Designing a minibinder against a tachylectin 2 domain-containing protein

The target was a tachylectin 2 domain-containing protein from Kitasatospora aureofaciens, possibly a single domain of it.

Target sequence: MRGARDRGRVALYTGAGDGWTQVRGATDRVFTSRTTLYATDLTTGDIEQYDRGRGTWTRIGGPGATFAATDDHLYGVSPDHSGVFEYTGANGAWTEIGGPVAP

Starting binder sequence: QGFTITFIFFDEETDRPNQISGDTSEKIINQLKKYIKLTKSPKLKKKLKDFLKFIKKNGSEVFFSLQQ

Predicted structure:
Amino acid sequence: MRGARDRGRVALYTGAGDGWTQVRGATDRVFTSRTTLYATDLTTGDIEQYDRGRGTWTRIGGPGATFAATDDHLYGVSPDHSGVFEYTGANGAWTEIGGPVAP
Amino acid sequence: QGFTITFIFFDEETDRPNQISGDTSEKIINQLKKYIKLTKSPKLKKKLKDFLKFIKKNGSEVFFSLQQ
Repeated sequence: MRGARDRGRVALYTGAGDGWTQVRGATDRVFTSRTTLYATDLTTGDIEQYDRGRGTWTRIGGPGATFAATDDHLYGVSPDHSGVFEYTGANGAWTEIGGPVAP
Repeated sequence: QGFTITFIFFDEETDRPNQISGDTSEKIINQLKKYIKLTKSPKLKKKLKDFLKFIKKNGSEVFFSLQQ
């Protein structure tokens, strides 16, 4: 039986040879696209994007019912399933691209 | 023990992130072997081989310390 404390961790392999650095703790899910990655926070449900240049995470949105990434886009379903959104790629801004979906 | 670790590897030439996840070092090792076979970049392949050596040598200690 798994403990409830840690569902996952993100460790970035950053070293020459065998080095690695943990870049994130309590994480629910990780999504990769062509050149970036996203993670949802286990505690808040917020979706964040990794800034590789700074080694930091930036919040780009609040919780969603689900998220999905393709090579080029990040999508989310609103928590009440009333809409489907596409992340614009900047400033935490999302565009609605569809209406209600089944839970 | 009882939680999943996700390792992210960037391809230095394309900036593409790749992920390997598992709740044991054995699962991580098996996925690394697959990535090493499929990776076309010589630099990434070498990094993954070096990481594979590290995990084979230290994997139990890595998972133990991350559970603390």

All structures and the effects of all sequence changes were predicted by computer rather than measured.

The first step paired F10Y with K47M and was computed to be strongly unfavorable. The binder's first-strand Phe10 had rested against the target's Leu12, Leu37, Tyr50 and Arg52, while Lys47, in its second helix, made a backbone hydrogen bond with target Tyr13. The variant could not be placed reliably. Burying tyrosine's hydroxyl may have been costly, but either replacement could have been responsible.

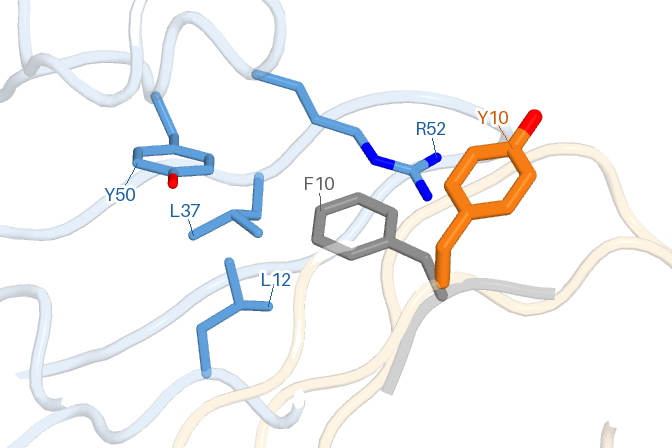
F10Y is overlaid on the earlier pose near Leu12, Leu37, Tyr50 and Arg52, with the old side chain gray, the new one orange and target residues blue. These views use one predicted model apiece and draw its polar contacts as dashes; some don't hold up in repeat predictions, and the text doesn't count them.

Again from the starting design, T14R with R16M was computed to be highly unfavorable. The binder's loop residue Thr14 had only grazed target Thr35. Its second-strand Arg16 lay against target Arg34, despite their like charges, and formed a salt bridge with target Asp71. Methionine cannot make that bridge, which may partly explain why no dependable pose emerged.

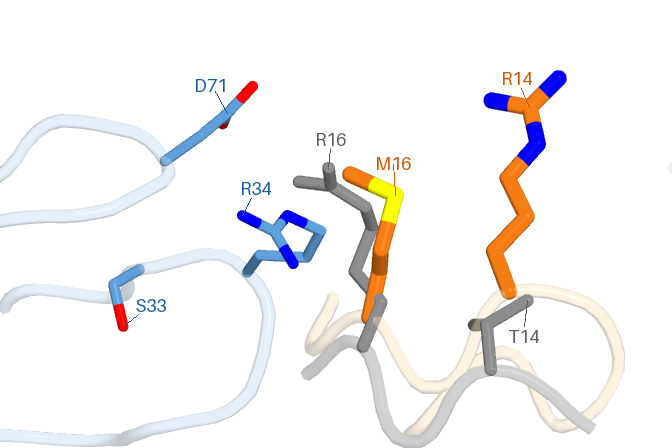
R16M and T14R are shown with target Ser33, Arg34 and Asp71.

Combining I8F and R16Y was computed to be unfavorable, leaving the binder's position uncertain. Its first-strand Ile8 had hydrogen-bonded, backbone to backbone, with target Ala11 and Tyr13, and nestled against target Leu12 and Leu37. Phenylalanine may have crowded this strand pairing, while tyrosine lacked the charge that complemented target Asp71.

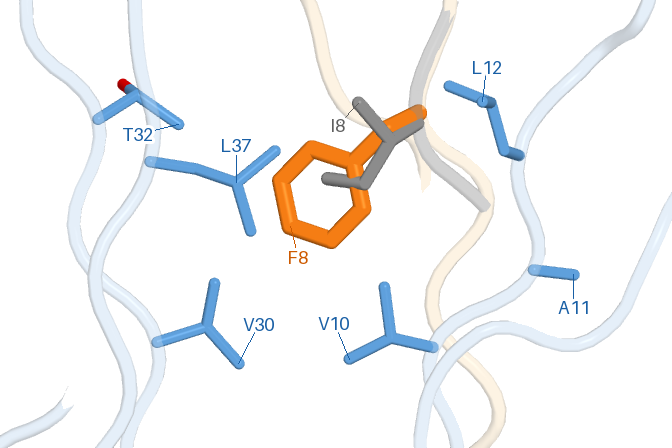
I8F is shown with target Ala11, Leu12, Val30, Thr32 and Leu37.

I8F with T14L was computed to be very unfavorable, again without a trustworthy pose. Since binder Thr14 had hardly touched the target, suspicion fell on replacing compact Ile8 with a ring, although I8F was never tested alone.

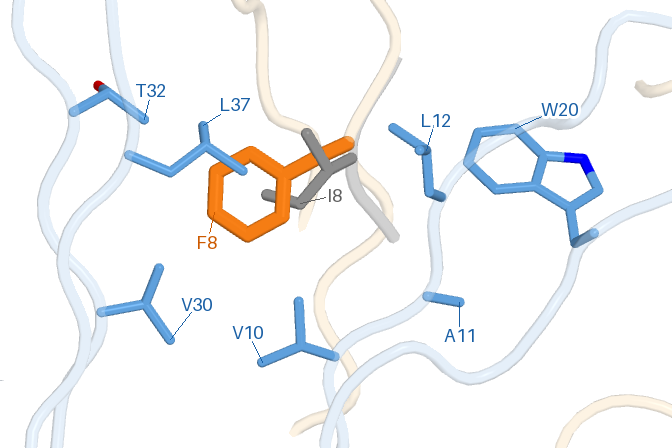
I8F is shown among target Val10, Leu12, Trp20, Val30 and Leu37.

The next step, F10Y with L66I, was computed to be strongly unfavorable. Leu66, in the binder's second helix, had leaned on target Trp20 and made a backbone hydrogen bond with target Arg9. Isoleucine branches nearer the backbone and suits helices less well, but with Phe10 also changed and no reliable pose, the cause stayed unresolved.

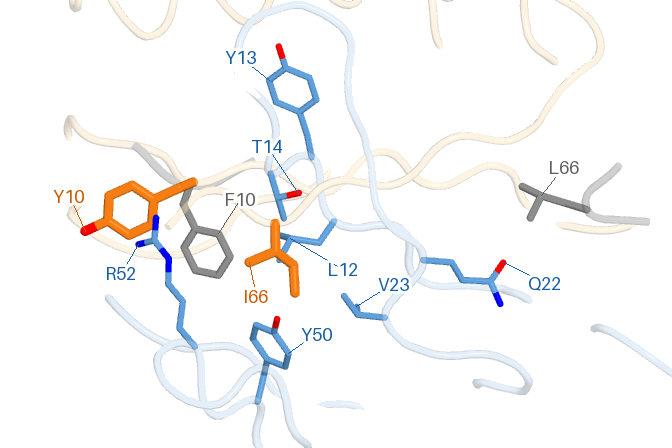
L66I and F10Y are overlaid on the earlier pose with target Leu12, Tyr13, Gln22, Tyr50 and Arg52.

On its own, P17H was computed to be unfavorable. The binder's second-strand Pro17 had fitted against target Thr32, Thr35 and Thr36, and the variant's placement was uncertain. Proline's small, rigid ring probably suited this surface better than a larger, polar histidine.

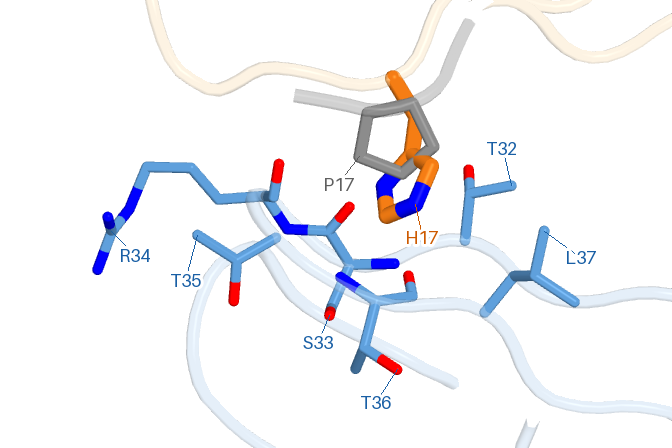
P17H is shown beside target Thr32, Thr35, Thr36 and Leu37.

F10L was computed to be highly unfavorable and gave no convincing complex. Leucine kept the binder's position 10 hydrophobic, so hydrophobicity alone seemed insufficient. A flat ring may be needed to reach from the target's Leu12 and Leu37 to its Tyr50 and Arg52.

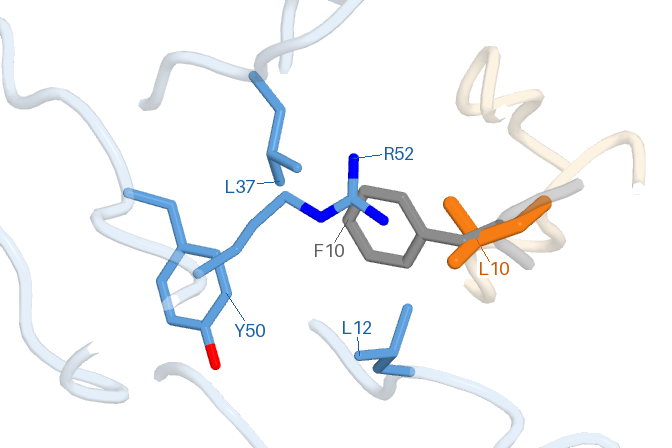
F10L is shown with target Leu12, Leu37, Tyr50 and Arg52.

For F10I, the effect was computed to be unfavorable, though less so than for leucine. With no dependable pose, contacts could not explain that difference. Both side chains presumably covered the patch around target Tyr50 less well than phenylalanine.

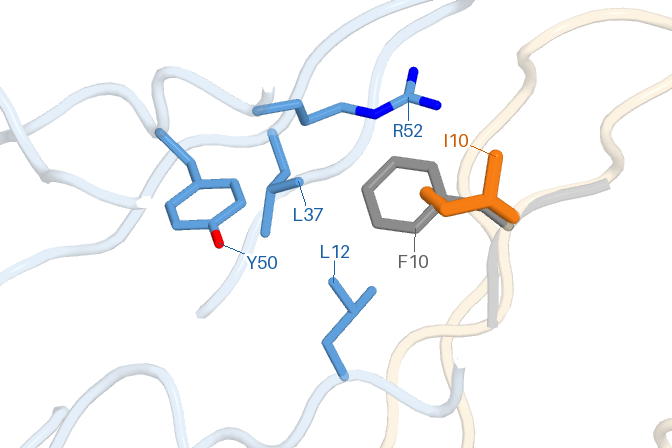
F10I is shown facing target Leu12, Leu37, Tyr50 and Arg52.

Together, F9L and S65K were computed to be strongly favorable. In the binder's first strand, Leu9 kept the contact Phe9 had made with target Tyr13. In its second helix, Ser65 had no consistent partner, whereas Lys65 lay against target Trp20, plausibly because lysine's long hydrocarbon stem can cover an aromatic ring. Binder Pro17 also gained target Leu37, and binder Leu66 gained target Gln22. Neither replacement could be credited alone, and both entered the new baseline.

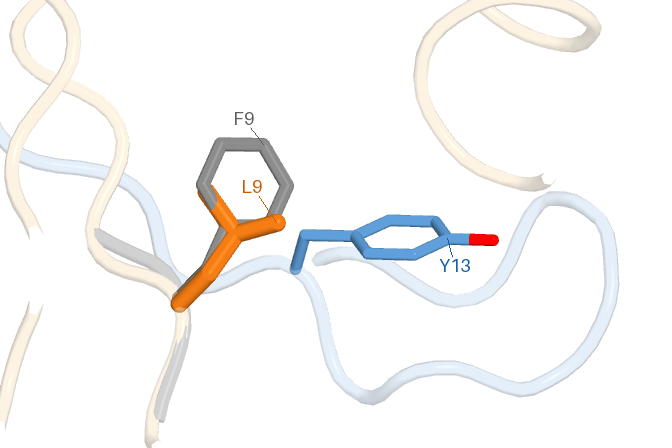
F9L is shown next to target Tyr13.

Against this baseline, F10Q was computed to be very unfavorable, and the binder could not be positioned with confidence. Glutamine's polar amide was probably a poor substitute for a ring against target Leu12, Leu37 and Tyr50.

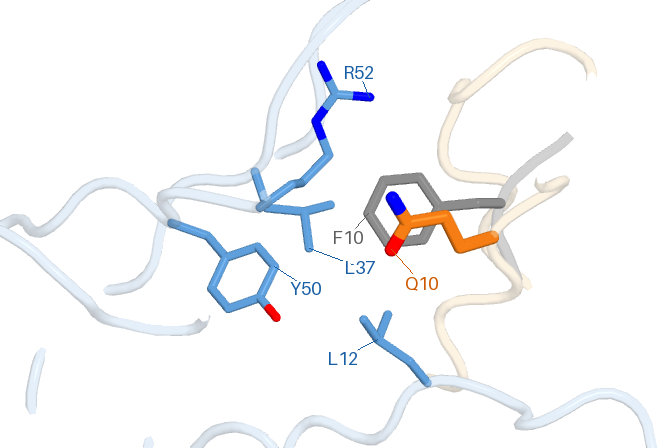
F10Q is shown with target Leu12, Leu37, Tyr50 and Arg52.

The pair L9D and D15R was computed to be strongly unfavorable, with no reliable pose. Aspartate put a charge where binder Leu9 had touched target Tyr13. Arginine reversed the charge of the binder's second-strand Asp15, which had formed a salt bridge with target Arg52. Either lost packing or new repulsion could have mattered.

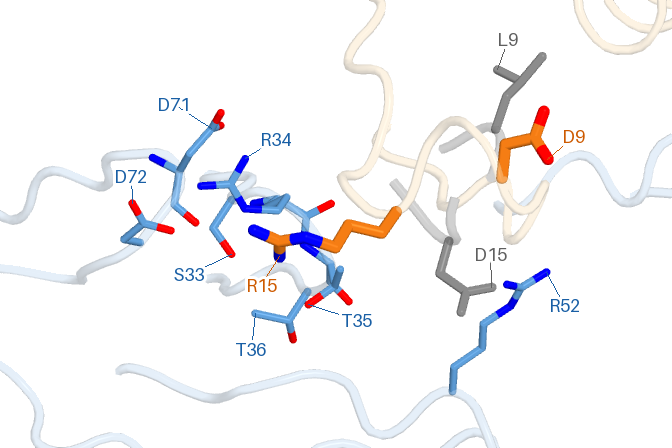
D15R and L9D are overlaid on the earlier pose with target Arg34, Thr35, Arg52 and Asp71.

F10E with F51V was computed to be highly unfavorable and left the complex poorly defined. Glutamate might have paired with target Arg52, but it also brought charge toward the target's leucines. Valine shortened the binder's second-helix Phe51, which had rested on target Tyr13. Their separate effects were unknown.

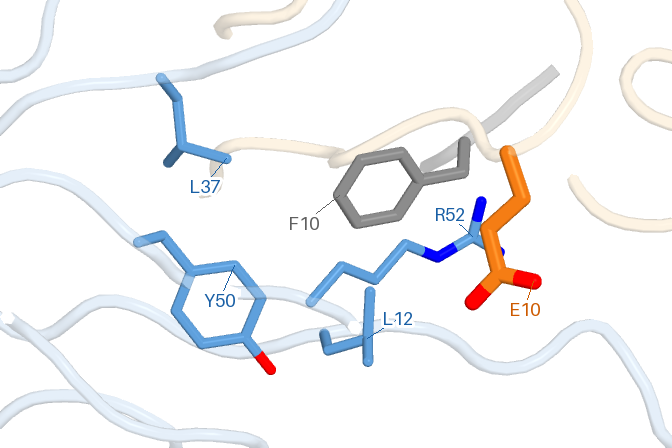
F10E is overlaid on the earlier pose near target Leu12, Leu37, Tyr50 and Arg52.

N30K with D50N was computed to be favorable. The binder's position 30, in its first helix, had no steady target contact before or after. Its second-helix Asp50 had merely brushed target Tyr13 and Gly17, whereas Asn50 packed against Tyr13, made a backbone hydrogen bond with it, and hydrogen-bonded to the backbone of target Gly15. Asparagine can donate hydrogen bonds that charged aspartate cannot, a plausible but unisolated explanation. Although binder Phe10 lost contact with target Leu37, both replacements joined the baseline.

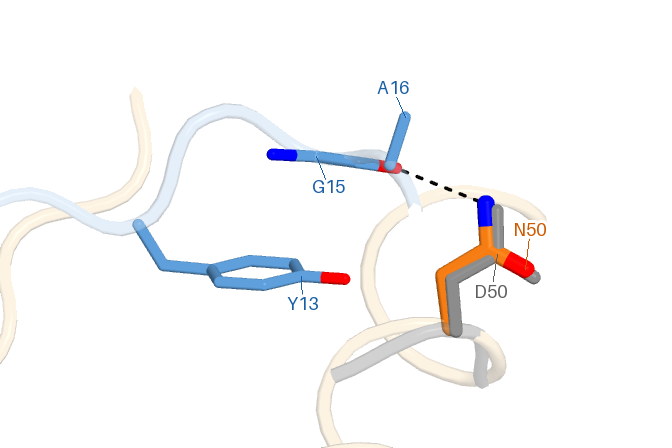
D50N is shown with target Tyr13, Gly15 and Ala16.

Pairing R16I with F54I was computed to be very unfavorable, yielding no credible pose. Binder Arg16 had bridged to target Asp71, and Phe54, in the binder's second helix, had spanned target Tyr13, Asp18 and Trp20. Isoleucine offered neither the charge of one nor the broad face of the other, so both may have contributed.

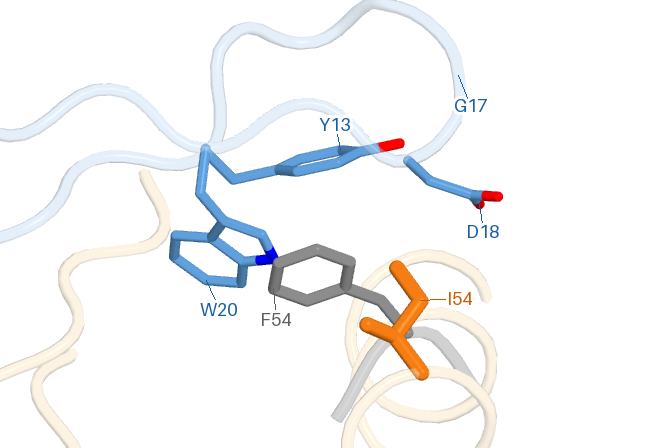
F54I is shown among target Tyr13, Gly17, Asp18 and Trp20.

S25P was computed to be favorable and was carried into the baseline. Neither serine nor proline at this position in the binder's first helix touched the target consistently, so contacts did not explain the gain. Proline may have steadied the start of the helix.

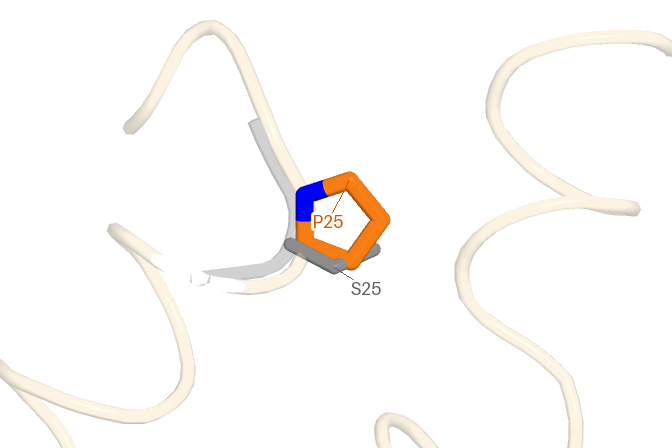
S25P is shown, with no target residue close enough to draw.

E13D was computed to be essentially neutral, and the baseline kept Glu13. This binder loop position had no steady target contact in either form, and the shorter side chain preserved its charge.

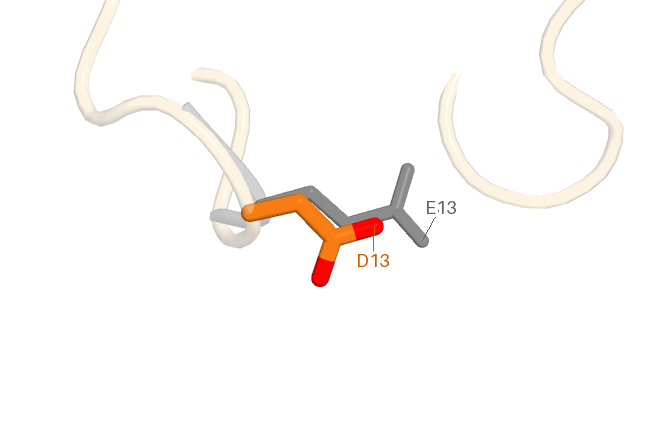
E13D is shown without target residues, as none lay close enough.

The best design overall carried F9L, S25P, N30K, D50N and S65K. It was computed to be far more favorable than the start, with a confidently modelled interface that again included binder Phe10 against target Leu37.

Final binder sequence: QGFTITFILFDEETDRPNQISGDTPEKIIKQLKKYIKLTKSPKLKKKLKNFLKFIKKNGSEVFFKLQQ

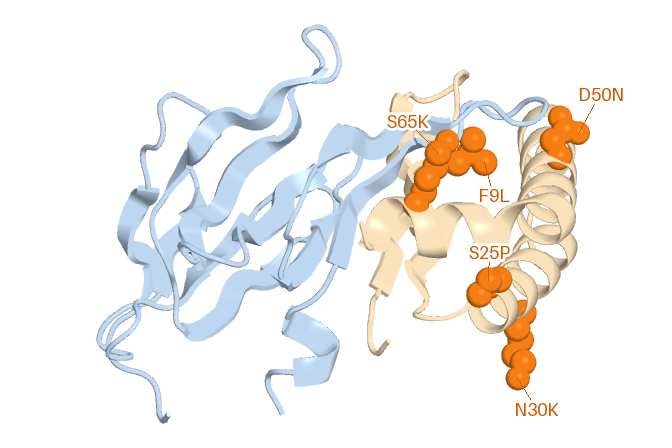
The final complex has the target in pale blue, the binder in pale orange and the replaced side chains as orange spheres.

For this target, the predictions favored a binder strand pairing through the backbones of Thr4, Thr6 and Ile8 with the target's Arg7, Arg9, Ala11 and Tyr13. The clearest side-chain preferences, each tested alone, were phenylalanine at binder position 10 over leucine, isoleucine or glutamine, and proline at 17 over histidine. Ile8 also seemed best kept compact.

Evidence elsewhere came mostly from paired replacements and modelled contacts. The favored design covered target Tyr13 and Trp20 with the binder's hydrophobic Leu9, Phe51, Phe54, Val62 and Leu66, plus the stem of Lys65, and offered Asn50's amide to the backbone of target Gly15. It matched charges, with binder Glu12 and Asp15 against target Arg52, Arg16 against target Asp71, and Lys57 against target Asp18. Away from the interface, proline was favored at binder position 25. The predictions argued for avoiding polar side chains at positions 9 and 10, smaller ones at 51 and 54, and the loss or reversal of charge at 15 and 16.